Antibody against 4-oxalocrotonate tautomerase: the interface, one variant at a time

Target, 4-oxalocrotonate tautomerase (a small bacterial enzyme): MPHINMKHFPSLTNKQRDDLASIFIHEISRIVNCPPEFISVAFEPVEPEIWMNDIYQNEILQKKQFTHTFPNYNVTTEKASK
Starting binder, an antibody Fv: VH: QVQLVQSGAEVKKPGSSVKVSCKASGGNFRRSVISWVRQAPGQGLEWMGWIIVNIGRTNYAQKFQGRVIITADESSNTAYMELNSLKSEDTAVYYCAKAKDSGGIRVYENLGGYLSIWGQGTMVTVSS VL: DIVLTQTPLSLPVSLGDQASISCRSSQSLDYFGMLTRLHWYLQKPGQSPKLLIYKASNRASGVPDRFSGSGSGTDFTLKISRVEAEDLGVYFCSQTDNHMRLTFGAGTKLELK

Predicted structure:
């Protein structure tokens, strides 16, 4: 029963979510030989202001034993203004 | 209500091609998987293939691989099935069909597992 | 490829009879005890097929309760408790695999004696 929770900046459109969900479900079913009915996909918007702490530090880095591919950010000590 | 309306009957010569259209009204065409099923006179149902409309991905039955092309045009809400190199045994009624839409929430079990909405069928006759 | 074998190929009945149609699959259609991918269609003379039963035992919208589906694994049955004139036609079982590829049984013709 694969479950994908895609955390992202709030700019995704309904069309983009529909297209990504179709791709995720179809490719997971094909590669894993998993019933597509067992696959769920969630899209969770996250504000840019909390991304570095809540997502980068607390999920990507803290859960590194599960992180397959790491991002390549230019990390800065200044606060983002957006 | 969702409806599938197909193009009219066609008479073709062996070696030619046919392109059958399937226009959807109602529902959400982009979220659809459109299957094509044929039935030769007095025979059973035979699945030919499908298209996942929003990503353009197709899957064809082995028997038709290399002869069938399934496409979709989102601007007209129309799917197409083209069958090439026609033979007399390709004489059949050709149906398009899809699963029921899930309203606003996408439920993937409705994406081609079982076919609740059928077009009226298109008779294609292949004769000399 | 999954092969579906229907029996009988022809089923003569009188109106009011109970009817039973079998579909046997070359492989199990049960997935992890959580999903059964066998479906039933009726094609009346001169019409497109119509979904009757999905996932072995669920009636489609508008299908009368005299239709029931049962079975698991490789053996499936469609029953009609009292045949009515509008039930005559050809019944097909169908399955879908994990890649959404479909196959159909050869059909069972329900016809008057």
């Amino acid at each position: 029963m694969p479950h994908i929770n895609m955390k992202h900046f709030p700019s995704l459109t309904n069309k983009q979510r529909d297209d990504l969900a179709s791709i995720f479900i179809h490719e997971i079913s094909r590669i894993v030989n998993c019933p597509p009915e067992f696959i769920s996909v969630a899209f969770e918007p996250v504000e840019p202001e909390i991304w570095m702490n809540d997502i980068y530090q607390n999920e990507i880095l803290q859960k590194k034993q599960f992180t397959h591919t790491f991002p390549n950010y230019n990390v800065t000590t200044e606060k983002a203004s957006k | 209500q969702v409806q599938l309306v197909q193009s009219g009957a066609e008479v073709k010569k062996p070696g030619s091609s046919v392109k059958v259209s399937c226009k959807a009204s109602g529902g959400n065409f982009r979220r659809s998987v459109i299957s094509w099923v044929r039935q030769a006179p007095g025979q059973g149902l035979e699945w030919m293939g499908w298209i996942i409309v929003n990503i353009g991905r197709t899957n064809y039955a082995q028997k038709f691989q290399g002869r069938v092309i399934i496409t979709a045009d989102e601007s007209s809400n129309t799917a197409y099935m083209e069958l090439n190199s026609l033979k007399s045994e390709d004489t059949a009624v050709y149906y398009c069909a899809k699963a029921k839409d899930s309203g606003g929430i996408r439920v993937y079990e409705n994406l081609g597992g079982y076919l609740s909405i059928w077009g009226q069928g298109t008779m294609v006759t292949v004769s000399s | 490829d999954i092969v579906l074998t229907q029996t009988p190929l022809s089923l003569p009945v009188s109106l009011g009879d109970q009817a039973s149609i079998s579909c046997r699959s070359s492989q199990s259609l049960d997935y992890f005890g959580m999903l059964t991918r066998l479906h039933w269609y009726l094609q009346k003379p001169g019409q497109s097929p119509k979904l009757l039963i999905y996932k072995a035992s669920n009636r489609a919208s508008g299908v009368p309760d005299r239709f029931s589906g049962s079975g698991s694994g490789t053996d499936f049955t469609l029953k009609i408790s009292r045949v009515e004139a509008e039930d005559l036609g050809v019944y097909f079982c169908s399955q879908t695999d994990n890649h959404m590829r479909l196959t159909f049984g050869a059909g069972t013709k329900l016809e008057l004696k």

Conventions first. H: and L: mark the binder's heavy and light chains, and residues without a prefix belong to the target. Numbering runs sequentially along each chain, so it isn't Kabat. Structures and outcomes here are all computed, from models and interface scores; nothing was measured, and whether any of these designs binds is unknown.

The heavy chain sits over a target helix. In CDR-H1, H:R30 pairs with D19 while lying close to the like-charged K15, and H:R31 pairs with D18. In CDR-H2, H:N54 hydrogen-bonds to S22 and the D18 backbone, H:I55 covers S22 and I23, and H:R57 pairs with E27. H:Y108 in CDR-H3 rests on S22 and I25. The light chain covers the stretch from N33 to F38, mostly with CDR-L1: H:R30's counterpart there is L:R37, paired with E37, beside L:Y31, L:F32, L:M34 and L:L35. From CDR-L3, L:N98 hydrogen-bonds to S29 and N33.

Each variant is compared with the baseline, meaning the best design so far. A variant predicted to be better becomes the new baseline.

1. Entry for H:R30Y + H:I55A + L:F32I; relative to the baseline, binding is predicted to deteriorate badly. H:R30 had a salt bridge with D19, H:I55 covered S22 and I23, and L:F32 sat against F38. The variant's modelled pose is too uncertain to read new contacts from. Tyrosine can't replace arginine's charge beside D19, and alanine offers less surface than isoleucine, so either may contribute. The baseline stays.

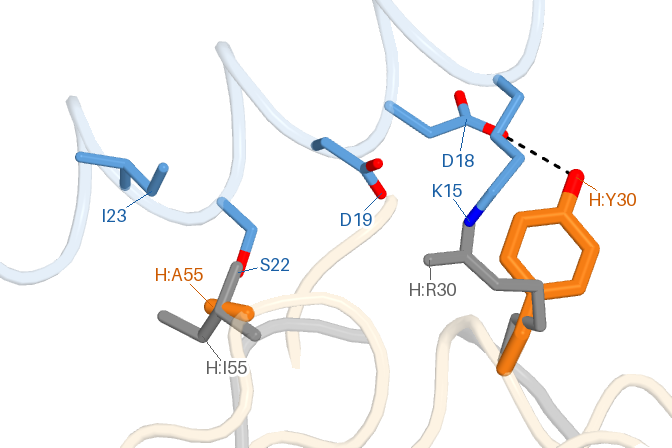
H:R30Y and H:I55A near target K15, D18, D19, S22 and I23, with old side chains gray, new ones orange and target residues blue. In every panel, a dashed line is a polar contact in that particular model; a bond that most other predictions lack is treated as absent in the text.

2. The interaction between the target and the H:N54D + L:F32D variant is predicted to suffer heavily. H:N54 hydrogen-bonded to S22 and the D18 backbone, and L:F32 lay on F38. Again the model gives no trustworthy replacement contacts. A likely reason is charge: one new aspartate lands near D18 and D19, and the other puts an acid where a ring met a ring. The baseline stays.

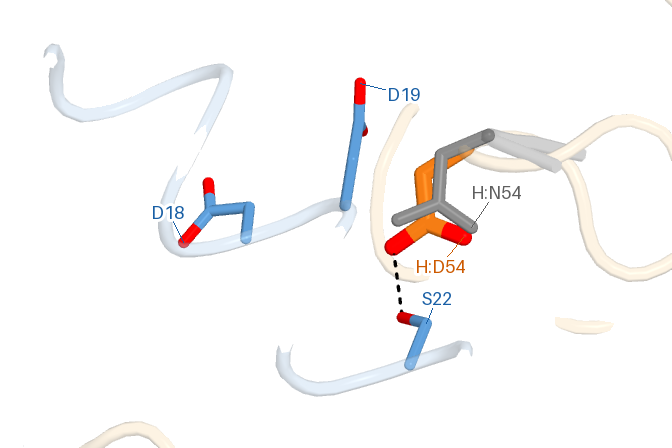
H:N54D with target D18, D19 and S22.

3. Tagged H:Y108N + H:L111F + L:F32M; the binder is now predicted to bind the target more readily. H:Y108 touched S22 and I25; H:N108 touches I25 and E37 and hydrogen-bonds to the P36 backbone. H:L111, also in CDR-H3, had no steady contact, while H:F111 covers S22, I25 and P36. L:M32 still sits on F38. The new phenylalanine probably adds greasy contact, though the three changes can't be separated. All three carry forward.

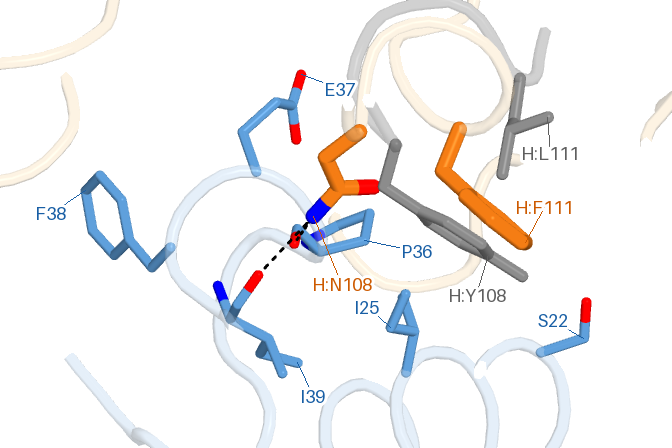
H:Y108N and H:L111F with target S22, I25, P36, E37, F38 and I39.

4. Flagging H:V107L + L:H99N — probably indistinguishable from the baseline, by prediction. In CDR-H3, H:V107 had no steady contact, whereas H:L107 reaches A21 and I25. In CDR-L3, L:H99 covered R30, and L:N99 hardly meets it. A gain on one chain may be offsetting a loss on the other. Neither substitution is carried forward.

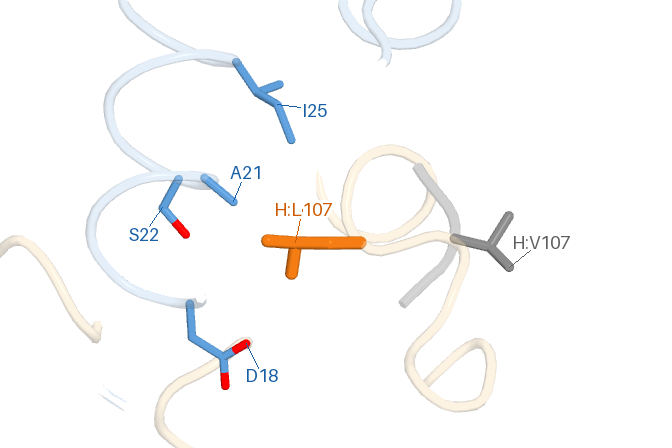
H:V107L with target D18, A21, S22 and I25.

5. Grafting H:R30K + H:N54V + H:F111K onto the baseline is predicted to loosen its grip on the target dramatically. The old residues supplied the D19 salt bridge (H:R30), hydrogen bonds to D18, D19 and S22 (H:N54), and cover over S22, I25 and P36 (H:F111). The new pose can't be relied on. Valine's side chain can't hydrogen-bond, and a charged lysine is a poor stand-in for phenylalanine beside I25 and P36; both plausibly hurt. The baseline stays.

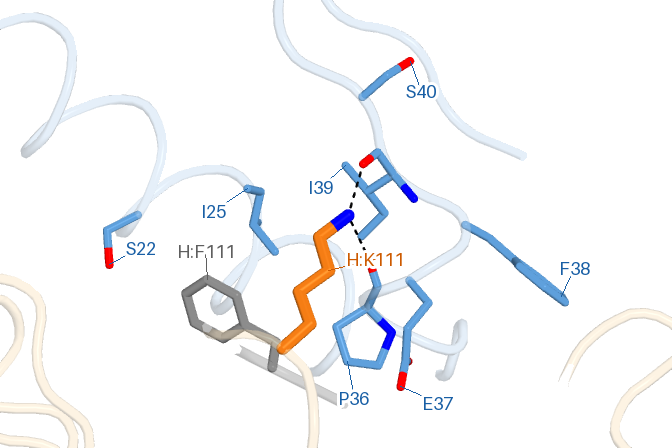
H:F111K with target S22, I25, P36, E37, F38, I39 and S40.

6. Quick pass on H:N54H + L:R37Y: seems to hurt binding a great deal, according to the prediction. H:N54 held its hydrogen bonds to D18, D19 and S22, and L:R37 its salt bridge with E37. No dependable contacts can be assigned to H:H54 or L:Y37. Histidine can hydrogen-bond too, so its bulkier ring may be the difficulty, but the pair isn't separated. The baseline stays.

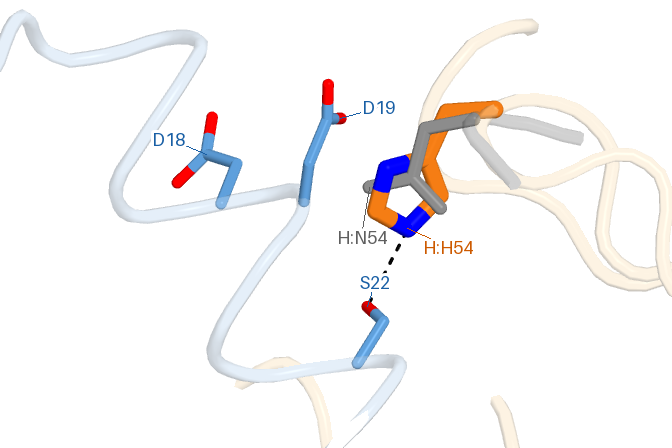
H:N54H with target D18, D19 and S22.

7. Entry for H:V107L + H:G112S + L:R37T; relative to the baseline, binding is predicted to improve. H:L107 gains A21 and I25, and H:S112, where glycine made little contact, now rests on E37. L:T37 gives up the salt bridge with E37, but L:K55 in CDR-L2 forms one instead. H:N108 shifts its hydrogen bond from the P36 backbone to that of E37, and L:M100 settles on P36. The replacement salt bridge may explain why losing L:R37 is tolerated. All three carry forward.

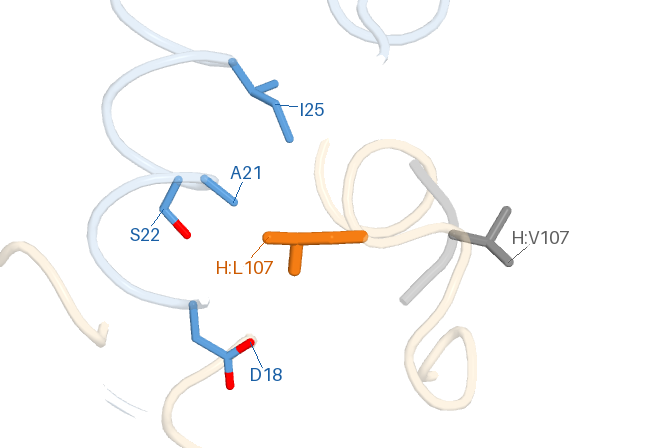
H:V107L with target D18, A21, S22 and I25.

8. The interaction between the target and the H:R30K + H:I55L + L:Y31N variant is predicted to suffer severely. H:K30 makes no steady contact, so the D19 salt bridge is gone. H:L55 keeps S22 and I23 but loses D19, and L:N31 still touches P35 and F38. H:N54 also drops its hydrogen bond to D19. Lysine has arginine's charge but not its broad, flat head group, which may matter here. The baseline stays.

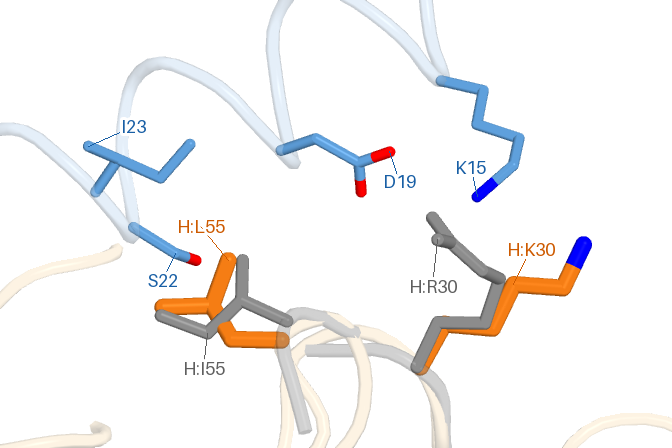
H:I55L and H:R30K with target K15, D19, S22 and I23.

9. Tagged H:I52L + H:L107N + H:S112R; the binder is now predicted to bind the target less readily. H:L52 only grazes H26, which H:I52 covered, and H:N107 loses A21 and I25. H:R112 stays on E37 and even adds a salt bridge. That extra charge pair doesn't rescue the variant; polar asparagine is probably a poor match for A21 and I25. The baseline stays.

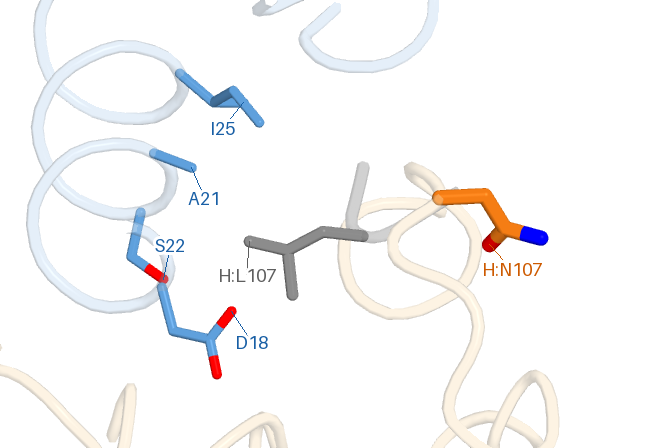
H:L107N with target D18, A21, S22 and I25.

10. Flagging H:F111H + L:Y31Q + L:L35G — probably looser than the baseline, by prediction. H:H111 gains a hydrogen bond to H26 and keeps P36, but leaves S22 and I25. L:Q31 holds P35 and F38, while L:G35 loses everything L:L35 had on P35, E37 and F38. Lost nonpolar surface is the likeliest common thread. The baseline stays.

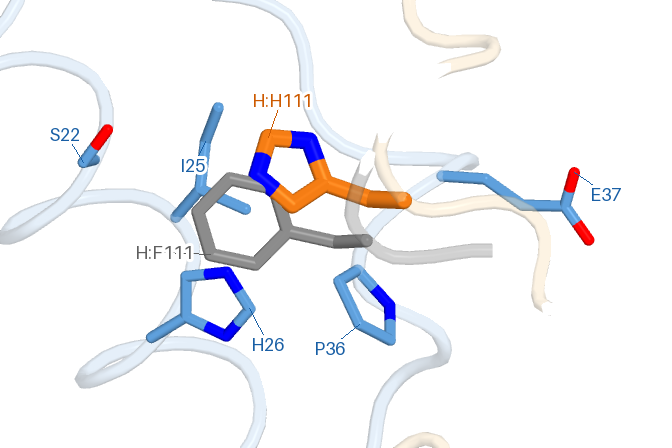
H:F111H with target S22, I25, H26, P36 and E37.

11. Grafting H:N108W + H:F111M + L:Y31W onto the baseline is predicted to loosen its grip on the target markedly. H:W108 covers P36 and E37 but loses I25 and the hydrogen bonds to the E37 and I39 backbones. H:M111 keeps S22 and I25 but not P36. L:W31 actually gains N33 and C34. Tryptophan's bulk at H:108 may cost more than it brings. The baseline stays.

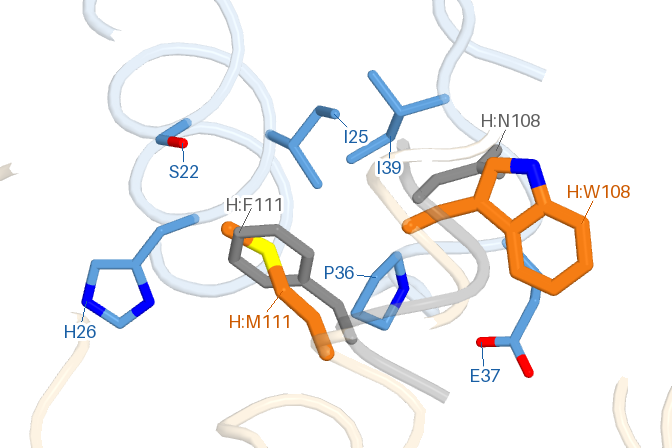
H:N108W and H:F111M with target S22, I25, H26, P36, E37 and I39.

12. Quick pass on H:I55L + H:L107I + L:Y31F: seems to hurt binding, again by prediction. H:L55 loses D19, and H:I107 loses both A21 and I25. L:F31 keeps the contacts of L:Y31. Isoleucine is as greasy as leucine, so side-chain shape, not polarity, is the likelier issue at H:107. The baseline stays.

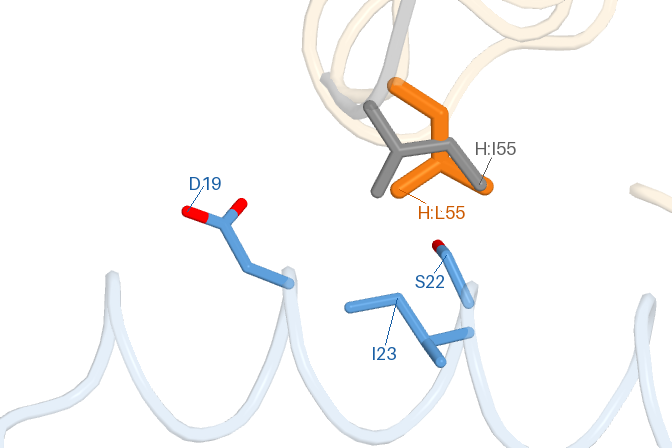
H:I55L with target D19, S22 and I23.

13. Entry for H:N108G + H:S112T + L:T37R; relative to the baseline, binding is predicted to deteriorate. H:G108 barely reaches I25 and, with no side chain, can't make the hydrogen bonds to the E37 and I39 backbones. H:T112 has only a marginal touch on E37. L:R37 regains its salt bridge with E37, but L:K55 loses its own, so the charge pairing is probably just exchanged. The baseline stays.

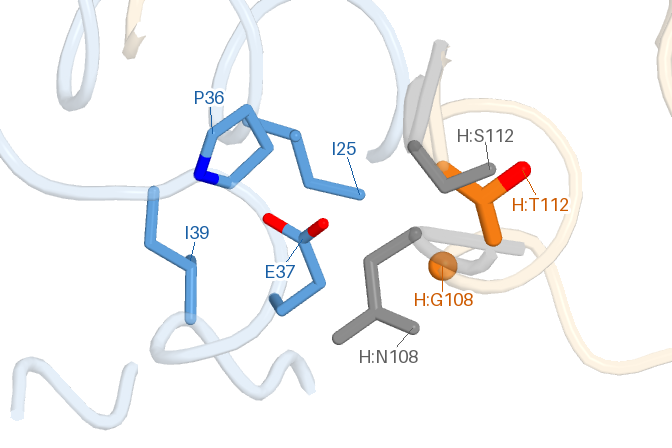
H:N108G and H:S112T with target I25, P36, E37 and I39.

14. The interaction between the target and the H:R31N + H:I55F + L:Y31M variant is predicted to suffer greatly. H:N31 replaces the D18 salt bridge with a hydrogen bond. H:F55 gains H26 but loses D19, and H:N54 loses its hydrogen bonds to D19 and the D18 backbone. L:M31 still covers P35 and F38. The missing positive charge beside D18 is one plausible cause. The baseline stays.

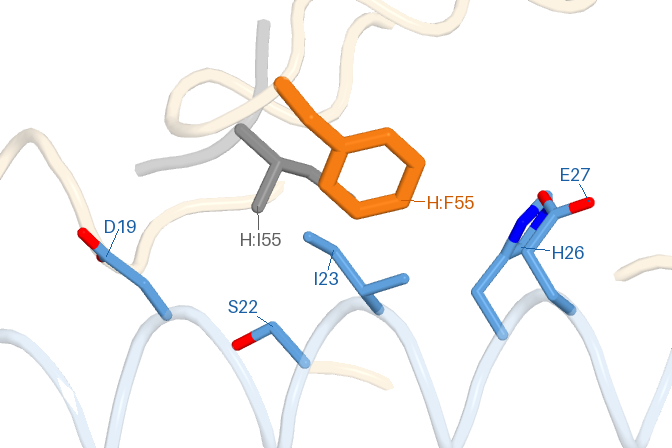
H:I55F with target D19, S22, I23, H26 and E27.

15. Tagged H:I105N + H:S116A; the binder is now predicted to bind the target more readily. Both positions are in CDR-H3, and neither has steady target contact before or after. The one recorded change, H:E109 coming close to the like-charged E37, should be unfavorable if anything. The contacts don't explain this result. Both substitutions carry forward.

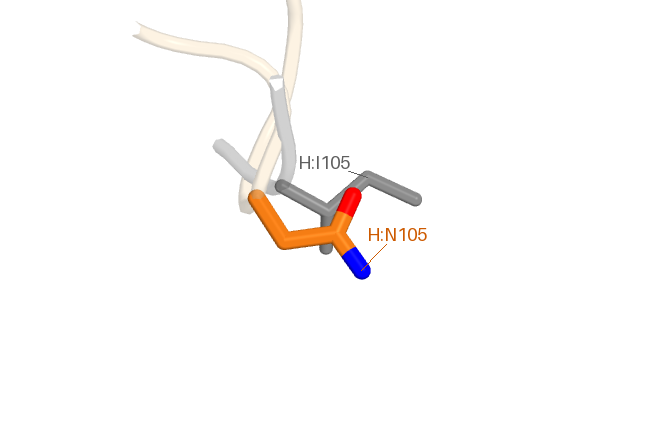
H:I105N, with no target residue close enough to be drawn.

That last variant is the overall best, predicted to be far better than the start, with a moderately confident modelled interface.

Best design: VH: QVQLVQSGAEVKKPGSSVKVSCKASGGNFRRSVISWVRQAPGQGLEWMGWIIVNIGRTNYAQKFQGRVIITADESSNTAYMELNSLKSEDTAVYYCAKAKDSGGNRLNENFSGYLAIWGQGTMVTVSS VL: DIVLTQTPLSLPVSLGDQASISCRSSQSLDYMGMLTTLHWYLQKPGQSPKLLIYKASNRASGVPDRFSGSGSGTDFTLKISRVEAEDLGVYFCSQTDNHMRLTFGAGTKLELK

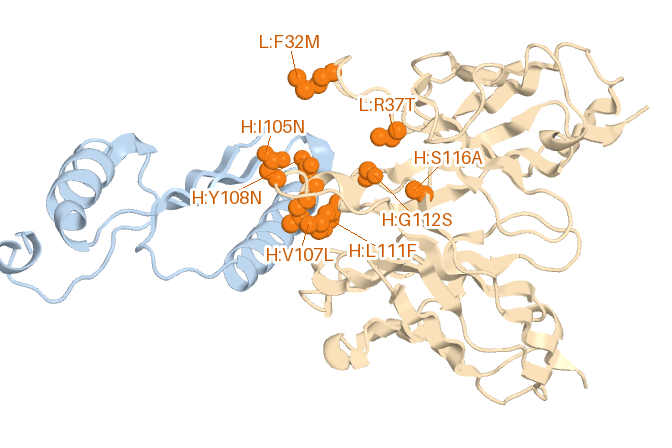
The whole final complex, target pale blue and binder pale orange, with side chains that differ from the start as orange spheres.

So what does this target want from a binder? Around D18 and D19, the predictions favor arginine at H:30 and H:31, and asparagine at H:54 for its hydrogen bonds. Every variant that changes one of these is predicted to be far worse, lysine at H:30 included, though always alongside other substitutions. Avoid acids here.

Over S22, I23 and I25, they favor isoleucine at H:55, leucine at H:107 and phenylalanine at H:111. Alanine, leucine and phenylalanine at H:55 all sit in losing variants, as do lysine, histidine and methionine at H:111. Near E37, a small polar pair, H:N108 and H:S112, looks best; bulk at H:108 and arginine at H:112 don't come out ahead.

On the light chain, nonpolar L:M32 and L:L35 suit F38, and L:Y31 outlasts five replacements, though its contacts rarely show why. One positive charge facing E37 seems enough, from L:K55 or L:R37. Treat all of this as leaning, not proof: most substitutions arrived in groups, and the gain with H:I105N + H:S116A has no contact-based explanation.